The target was a homolog of the transcriptional repressor SmtB from the Terrabacteria group, possibly a single domain of the protein. Its binding site was a mostly helical surface with a short loop, where acidic side chains lay among nonpolar ones.

Target sequence: MGDTKESLIKLAELFKILGDPTRLTIVELLLDNEMCVNHIAETMGMGQSAISHQLRVLRQARLVTYRKEGKTVYYSLDDDHVEGLVRMGMEHVAHQ

Starting antibody Fv: VH: QITLKESGPTLVKPTQTLTLTCSFSGFSSSFISMGVGWIRQPPGKALEWLALIDKLDNKYHTTSLKTRLTISKDTSKNQVVLTMTNMDPVDTATYYCARVRVILLLERIRIDIWGQGTTVTVSS VL: ELVLTQPPSVSAAPGQKVTISCSGSSSDVANNLFSWYQQLPGTAPKLLIYDNKYRPSGIPDRFSGSKSGTSATLGITGLQTGDEADYYCGTWDKSRRVWVFGGGTELTVL

Computed backbone of the complex, before any changes:
Amino acid sequence: MGDTKESLIKLAELFKILGDPTRLTIVELLLDNEMCVNHIAETMGMGQSAISHQLRVLRQARLVTYRKEGKTVYYSLDDDHVEGLVRMGMEHVAHQ
Amino acid sequence: QITLKESGPTLVKPTQTLTLTCSFSGFSSSFISMGVGWIRQPPGKALEWLALIDKLDNKYHTTSLKTRLTISKDTSKNQVVLTMTNMDPVDTATYYCARVRVILLLERIRIDIWGQGTTVTVSS
Amino acid sequence: ELVLTQPPSVSAAPGQKVTISCSGSSSDVANNLFSWYQQLPGTAPKLLIYDNKYRPSGIPDRFSGSKSGTSATLGITGLQTGDEADYYCGTWDKSRRVWVFGGGTELTVL
């Protein structure tokens, strides 16, 4: 049986990672979508190295995953729970 | 695979109110930050955007028709409804609904998946 | 108020290349993302290009998009008779919060 306090600490860290406007925007771009680093960077008006860094942070937190197709790497949200979390947050702010 | 379908009357008399419904299927298993837009095309003429509604219930309307258009959604039925008041023969067109991708933090909008369209004739 | 201007028609022979321009009426569209739509006769429009140059899955690479300043361009190589259609550009006018389509271009393959 996992420690409830330990689970809450992990959840707090997850929200800290998502509490960044840049990382939230990347996650929003990836809702029901795949994108390579260059496409994300162009869409956001940021350098590719900065986007790669953000994707690494998101991947280490298991918020995004990737697949390779030839020489191109495509990122997407890691699973349905990540999509659900973002969707619920968006719905909550819409009620303001 | 997301599919959209328009439904409603094909014949409307001048001055009446047109009500069109856009129904969706094929996306219930995915998390979607999307909305729905309505576009029309008079016979032999260009595409004309009418309105859109996003996931957060923000609504946008073409300036020239803003006072005649109402857009709303019923998320329990995966439907979006367009109402257009005071119909006139010049409003005869094919009406399309389409999926709209809205990236809120970037204020970017993309129309990507279209329904087949429904033709509405306004005639006495 | 943003206006997107396209040539009314273009034509080229099978196998050739054609380009279709989409010019914005305001310098502030230089940062816009343009989409291109193909409308085959009697059918609904279909997305060909989004975010200036990206193809959705299933669109062959002989369709390409580019942007320079306030103008977007659709390129079609290896023209086929099945490419005869109307082509529309579109973008979001952020300042007026409206979507704008170009007037459309009729492509004829001779």

Residues are numbered sequentially along each chain. At the start, CDR-H3 lay against target T25, E28, L29, T43 and M44, while the light chain met target H39 and E42. All structures were predicted, and every effect described was computed from the modelled interface rather than measured.

## Step 1: Heavy-chain 34 and 105

Heavy-chain M34Y/L105A ranked higher than the start and became the template, the design on which further edits were made. M34 had lacked a steady contact, whereas Y34 packed against target D32 and hydrogen-bonded to it, although heavy-chain R99 lost its salt bridge to that aspartate. The smaller A105 still touched target T25 and added a backbone hydrogen bond to target E28. Either new bond could have contributed.

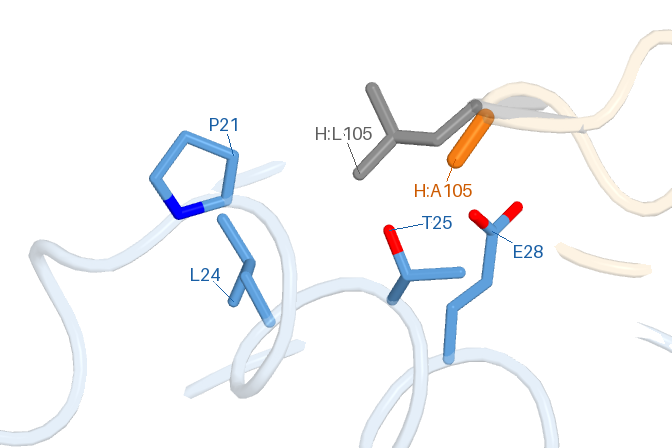
Heavy-chain L105A, with the old side chain gray, the new one orange and target P21, L24, T25 and E28 blue. Throughout, dashed lines are the polar contacts of just the one model drawn; the text counts only contacts that most of the models share.

## Step 2: Light-chain 50 and 51

With light-chain Y50F/D51T, predicted binding was greatly reduced, and the template was kept. Y50 had rested against target H39, and D51 had hydrogen-bonded to it. The variant could not be placed reliably, so disruption of that histidine contact was only a possible cause.

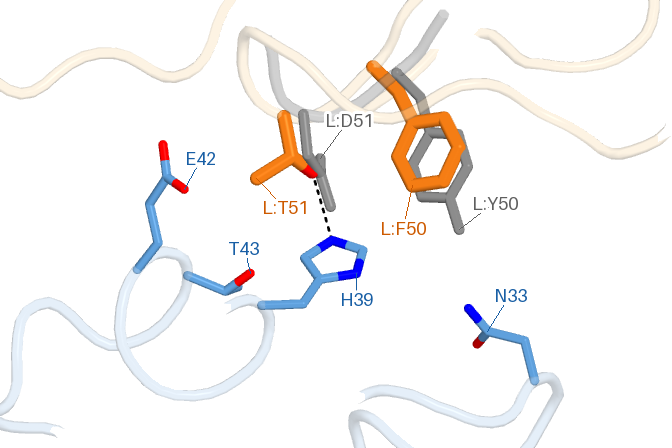
Light-chain Y50F/D51T with target N33, H39, E42 and T43.

## Step 3: Heavy-chain 104 and light-chain 50

Heavy-chain L104E with light-chain Y50Q ranked far below the template. E104 kept the backbone hydrogen bond to target E28 and added packing against target E28 and M90, but this brought two acidic residues together. Q50 only grazed target H39, where the tyrosine ring had packed. Charge repulsion, lost aromatic packing or both may have been responsible.

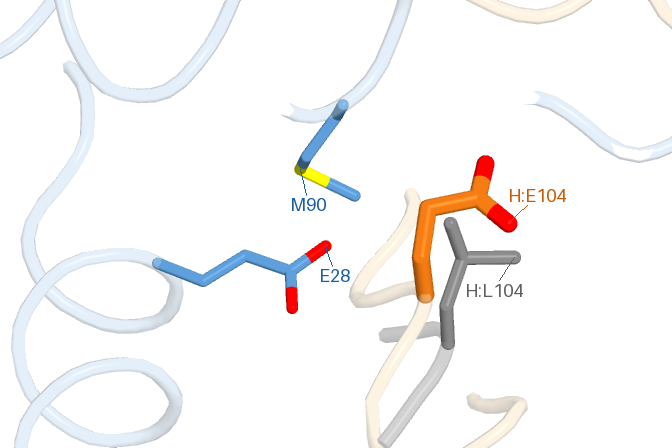
Heavy-chain L104E beside target E28 and M90.

## Step 4: Heavy-chain 101 and light-chain 51

The predicted effect of heavy-chain R101T with light-chain D51E was strongly negative. R101 had hydrogen-bonded to the backbone of target E28, L29 and L31, a network that threonine is probably too short to reproduce. D51 had bonded to target H39, and glutamate would carry the same charge farther out. No dependable structure emerged to show which change mattered.

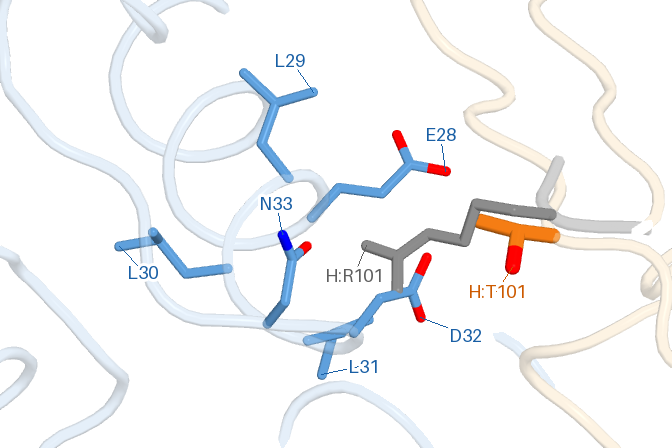
Heavy-chain R101T with target residues E28 through N33.

## Step 5: Heavy-chain 33 and 56

Heavy-chain S33W/L56A left predicted binding essentially unchanged and was not retained. Serine had merely brushed target L31, while tryptophan packed against target E28, L31, V86 and R87 and hydrogen-bonded to E83. A56, however, lost the contact with target A94. Heavy-chain R101 gave up two backbone partners and joined heavy-chain R99 in salt bridges to target D32, while heavy-chain D112 came close to that like charge. Gains and losses may have cancelled.

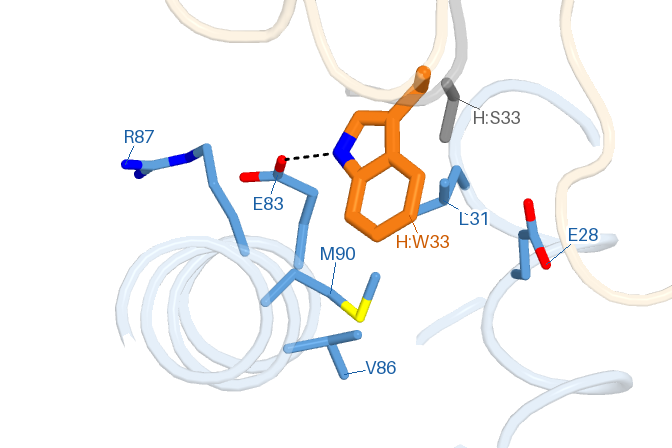
Heavy-chain S33W among target E28, L31, E83, V86, R87 and M90.

## Step 6: Light-chain 53 and 54

After light-chain K53R/Y54T, the modelled interface deteriorated sharply. K53 had formed a salt bridge with target E42, and Y54 had hydrogen-bonded to target N38 and E42 while lying against H39. Arginine preserves the charge, but threonine lacks tyrosine's reach and ring. That loss was a plausible cause, although the variant's position was too uncertain to read its contacts.

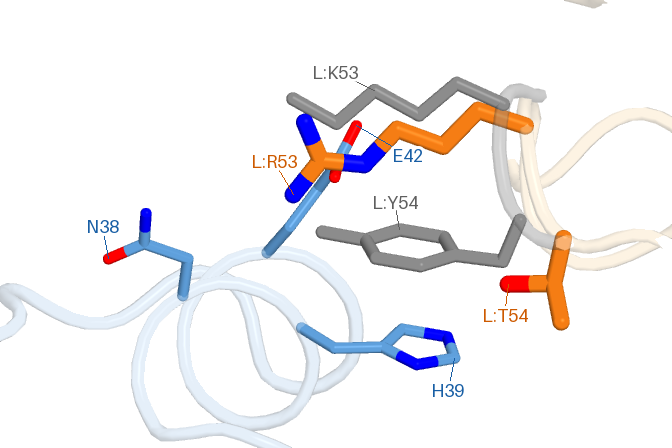
Light-chain K53R/Y54T with target N38, H39 and E42.

## Step 7: Heavy-chain 29 and 104

Heavy-chain S29L/L104H improved predicted binding and gave the new template. Position 29 went from a glancing contact with target R87 to no steady contact. H104 kept the backbone hydrogen bond to target E28 and gained packing against target E28 and M90. A polar ring may suit a place between a carboxylate and a methionine, although the two edits were not separated.

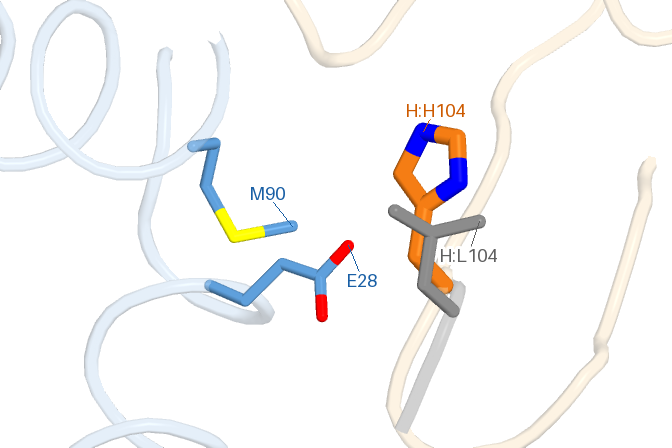
Heavy-chain L104H beside target E28 and M90.

## Step 8: Heavy-chain 30 and 56

Heavy-chain S30Y/L56I ranked far lower than the template. S30 had lightly touched target R87 and E91, and Y30 found no lasting partner. Position 56 packed against target A94 with either side chain. These small differences did not explain so large a decline.

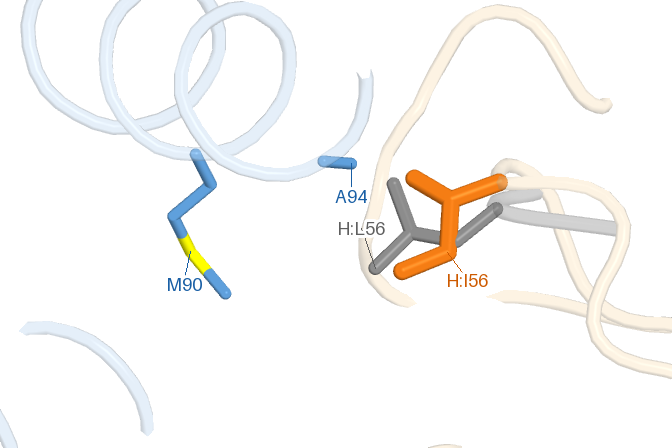
Heavy-chain L56I near target M90 and A94.

## Step 9: Heavy-chain 55

The single edit heavy-chain K55F ranked about level with the template, which stayed in place. The salt bridge to target E91 disappeared, and phenylalanine only skimmed target R87, M90 and E91. New packing of heavy-chain I32 against target L31 and V86 may have compensated.

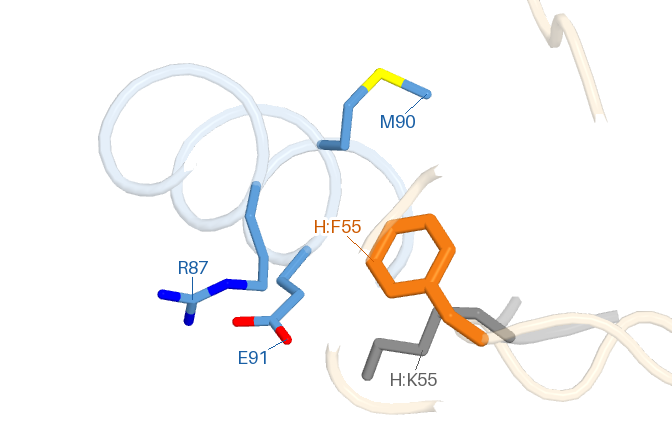
Heavy-chain K55F with target R87, M90 and E91.

## Step 10: Heavy-chain 30 and light-chain 51

Combining heavy-chain S30E with light-chain D51Q greatly reduced predicted binding. E30 made only marginal contact with target R87, much as serine had. Q51 kept the hydrogen bond to target H39 and added one to target T43, whose backbone also bonded to heavy-chain R108. The contacts did not account for the outcome, though both edits changed charge.

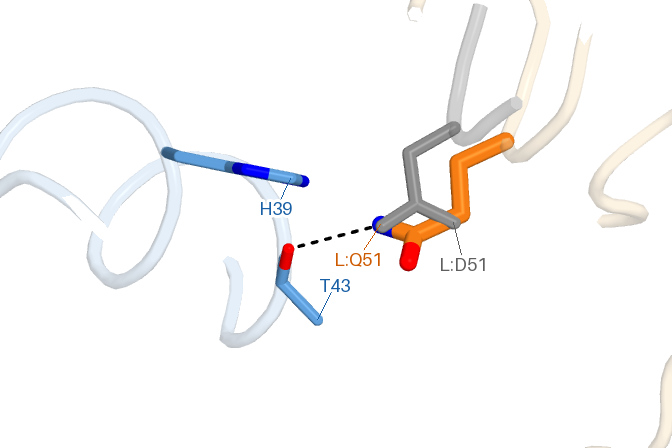
Light-chain D51Q beside target H39 and T43.

## Step 11: Heavy-chain 108

Heavy-chain R108I had a positive predicted effect and was carried into the template. Both arginine and isoleucine scarcely reached target T43, so direct contact offered no explanation. Nearby heavy-chain L106 shifted its packing from target T43 to L29, suggesting an indirect benefit from a more hydrophobic pairing.

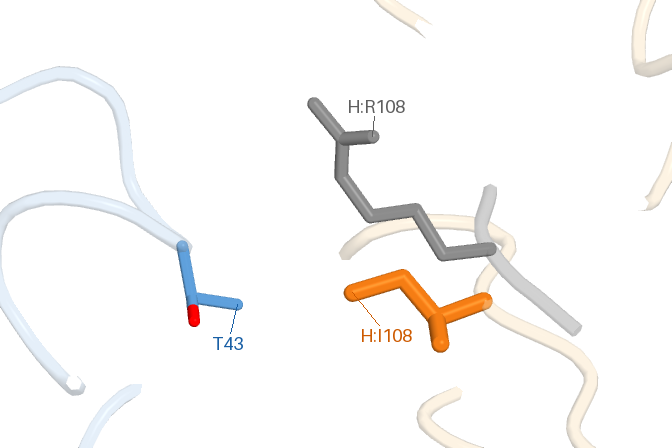
Heavy-chain R108I near target T43.

## Step 12: Heavy-chain 32

With heavy-chain I32D, the modelled interface deteriorated severely. Isoleucine had packed against target E83 and R87 and made a backbone hydrogen bond to E83. Aspartate exchanged these for a salt bridge to R87. Heavy-chain F31 also lost its packing on target E83, and heavy-chain K55 its salt bridge to target E91. One new ion pair apparently could not repay these losses, perhaps because E83 repelled the added carboxylate.

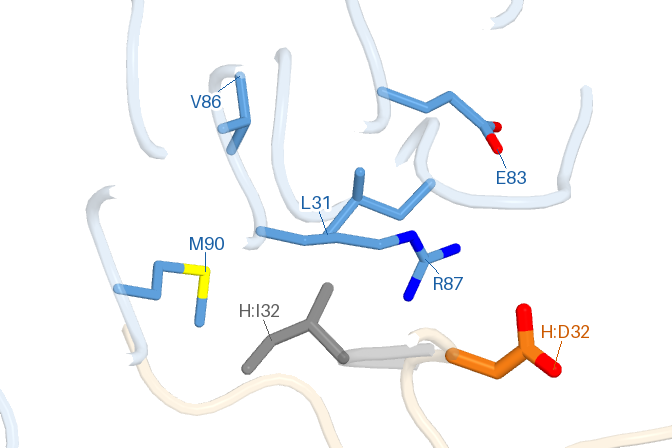
Heavy-chain I32D among target L31, E83, V86, R87 and M90.

## Step 13: Heavy-chain 104

Heavy-chain H104K ranked lower than the template. Lysine preserved the backbone hydrogen bond to target E28 and the contact with target M90, but no longer packed against E28. Even beside a glutamate, the fit of the ring seemed to matter more than a positive charge.

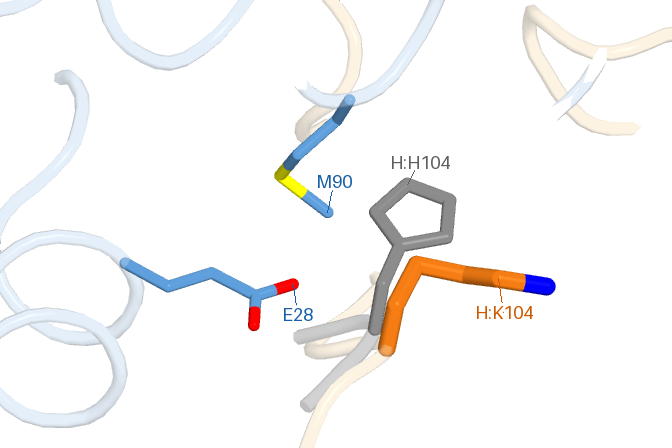
Heavy-chain H104K beside target E28 and M90.

## Step 14: Heavy-chain 30 and 105

For heavy-chain S30E/A105H, the predicted effect was large and negative. In this template, S30 made a backbone hydrogen bond to target R87, which E30 lost. H105 kept alanine's contacts, adding packing against target L24 and E28 and another hydrogen bond to E28. All three variants that replaced S30 ranked far lower, which cast suspicion on that change, but each carried a second edit.

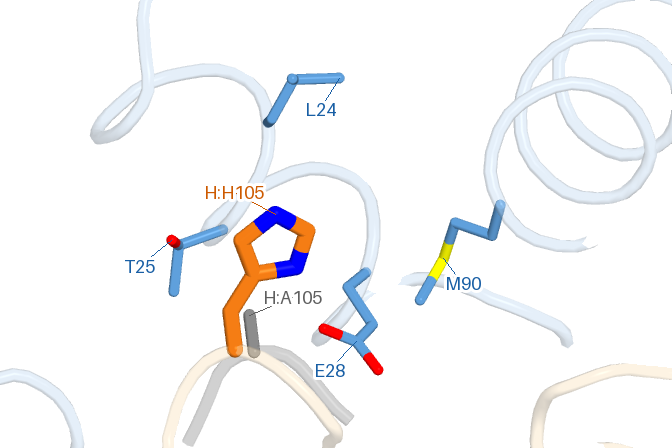
Heavy-chain A105H with target L24, T25, E28 and M90.

## Step 15: Heavy-chain 33 and 104

Heavy-chain S33W/H104L reduced predicted binding. W33 packed only against target L31 this time. L104 kept its backbone bond and the contact with target M90 but lost packing on target E28, and heavy-chain R101 lost its bond to the backbone of target L29. The result agreed with a preference for histidine at 104, although tryptophan may have shared the cost.

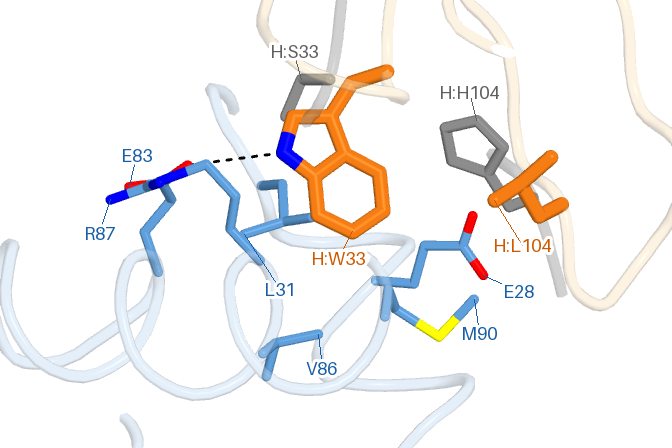
Heavy-chain S33W/H104L with target E28, L31, E83, V86, R87 and M90.

## The design and its interface

The best design was the template from step 11, carrying heavy-chain S29L/M34Y/L104H/L105A/R108I and an unchanged light chain. It ranked far above the start, and its interface was predicted with confidence.

Final sequence: VH: QITLKESGPTLVKPTQTLTLTCSFSGFSLSFISYGVGWIRQPPGKALEWLALIDKLDNKYHTTSLKTRLTISKDTSKNQVVLTMTNMDPVDTATYYCARVRVIHALEIIRIDIWGQGTTVTVSS VL: ELVLTQPPSVSAAPGQKVTISCSGSSSDVANNLFSWYQQLPGTAPKLLIYDNKYRPSGIPDRFSGSKSGTSATLGITGLQTGDEADYYCGTWDKSRRVWVFGGGTELTVL

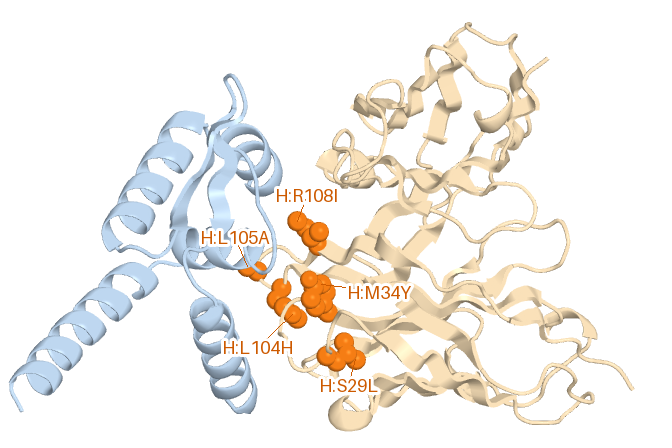
The whole final complex, with the target pale blue, the binder pale orange and side chains differing from the start as orange spheres.

The predictions favored a CDR-H3 fitted closely around target T25, E28 and L29. On the heavy chain, this meant a long hydrogen-bond donor, R101, reaching the target backbone, nonpolar I103 and L106 for packing, histidine at 104 against target E28 and M90, and isoleucine over arginine at 108. A small A105 and a Y34 bonded to target D32 were favored as a pair. Heavy-chain 32 fared better as a nonpolar residue against target E83 and R87, whereas the salt bridge from heavy-chain K55 was replaceable.

On the light chain, the predictions favored keeping aromatic Y50 and Y54, acidic D51 and basic K53 around target N38, H39 and E42, although these were only tested in paired edits. They disfavored aspartate at heavy-chain 32 and lysine at heavy-chain 104 and, less certainly, glutamate at 104 or larger residues in place of heavy-chain S30. Extra contacts alone did not ensure better predicted binding, especially when existing packing or backbone hydrogen bonds were lost.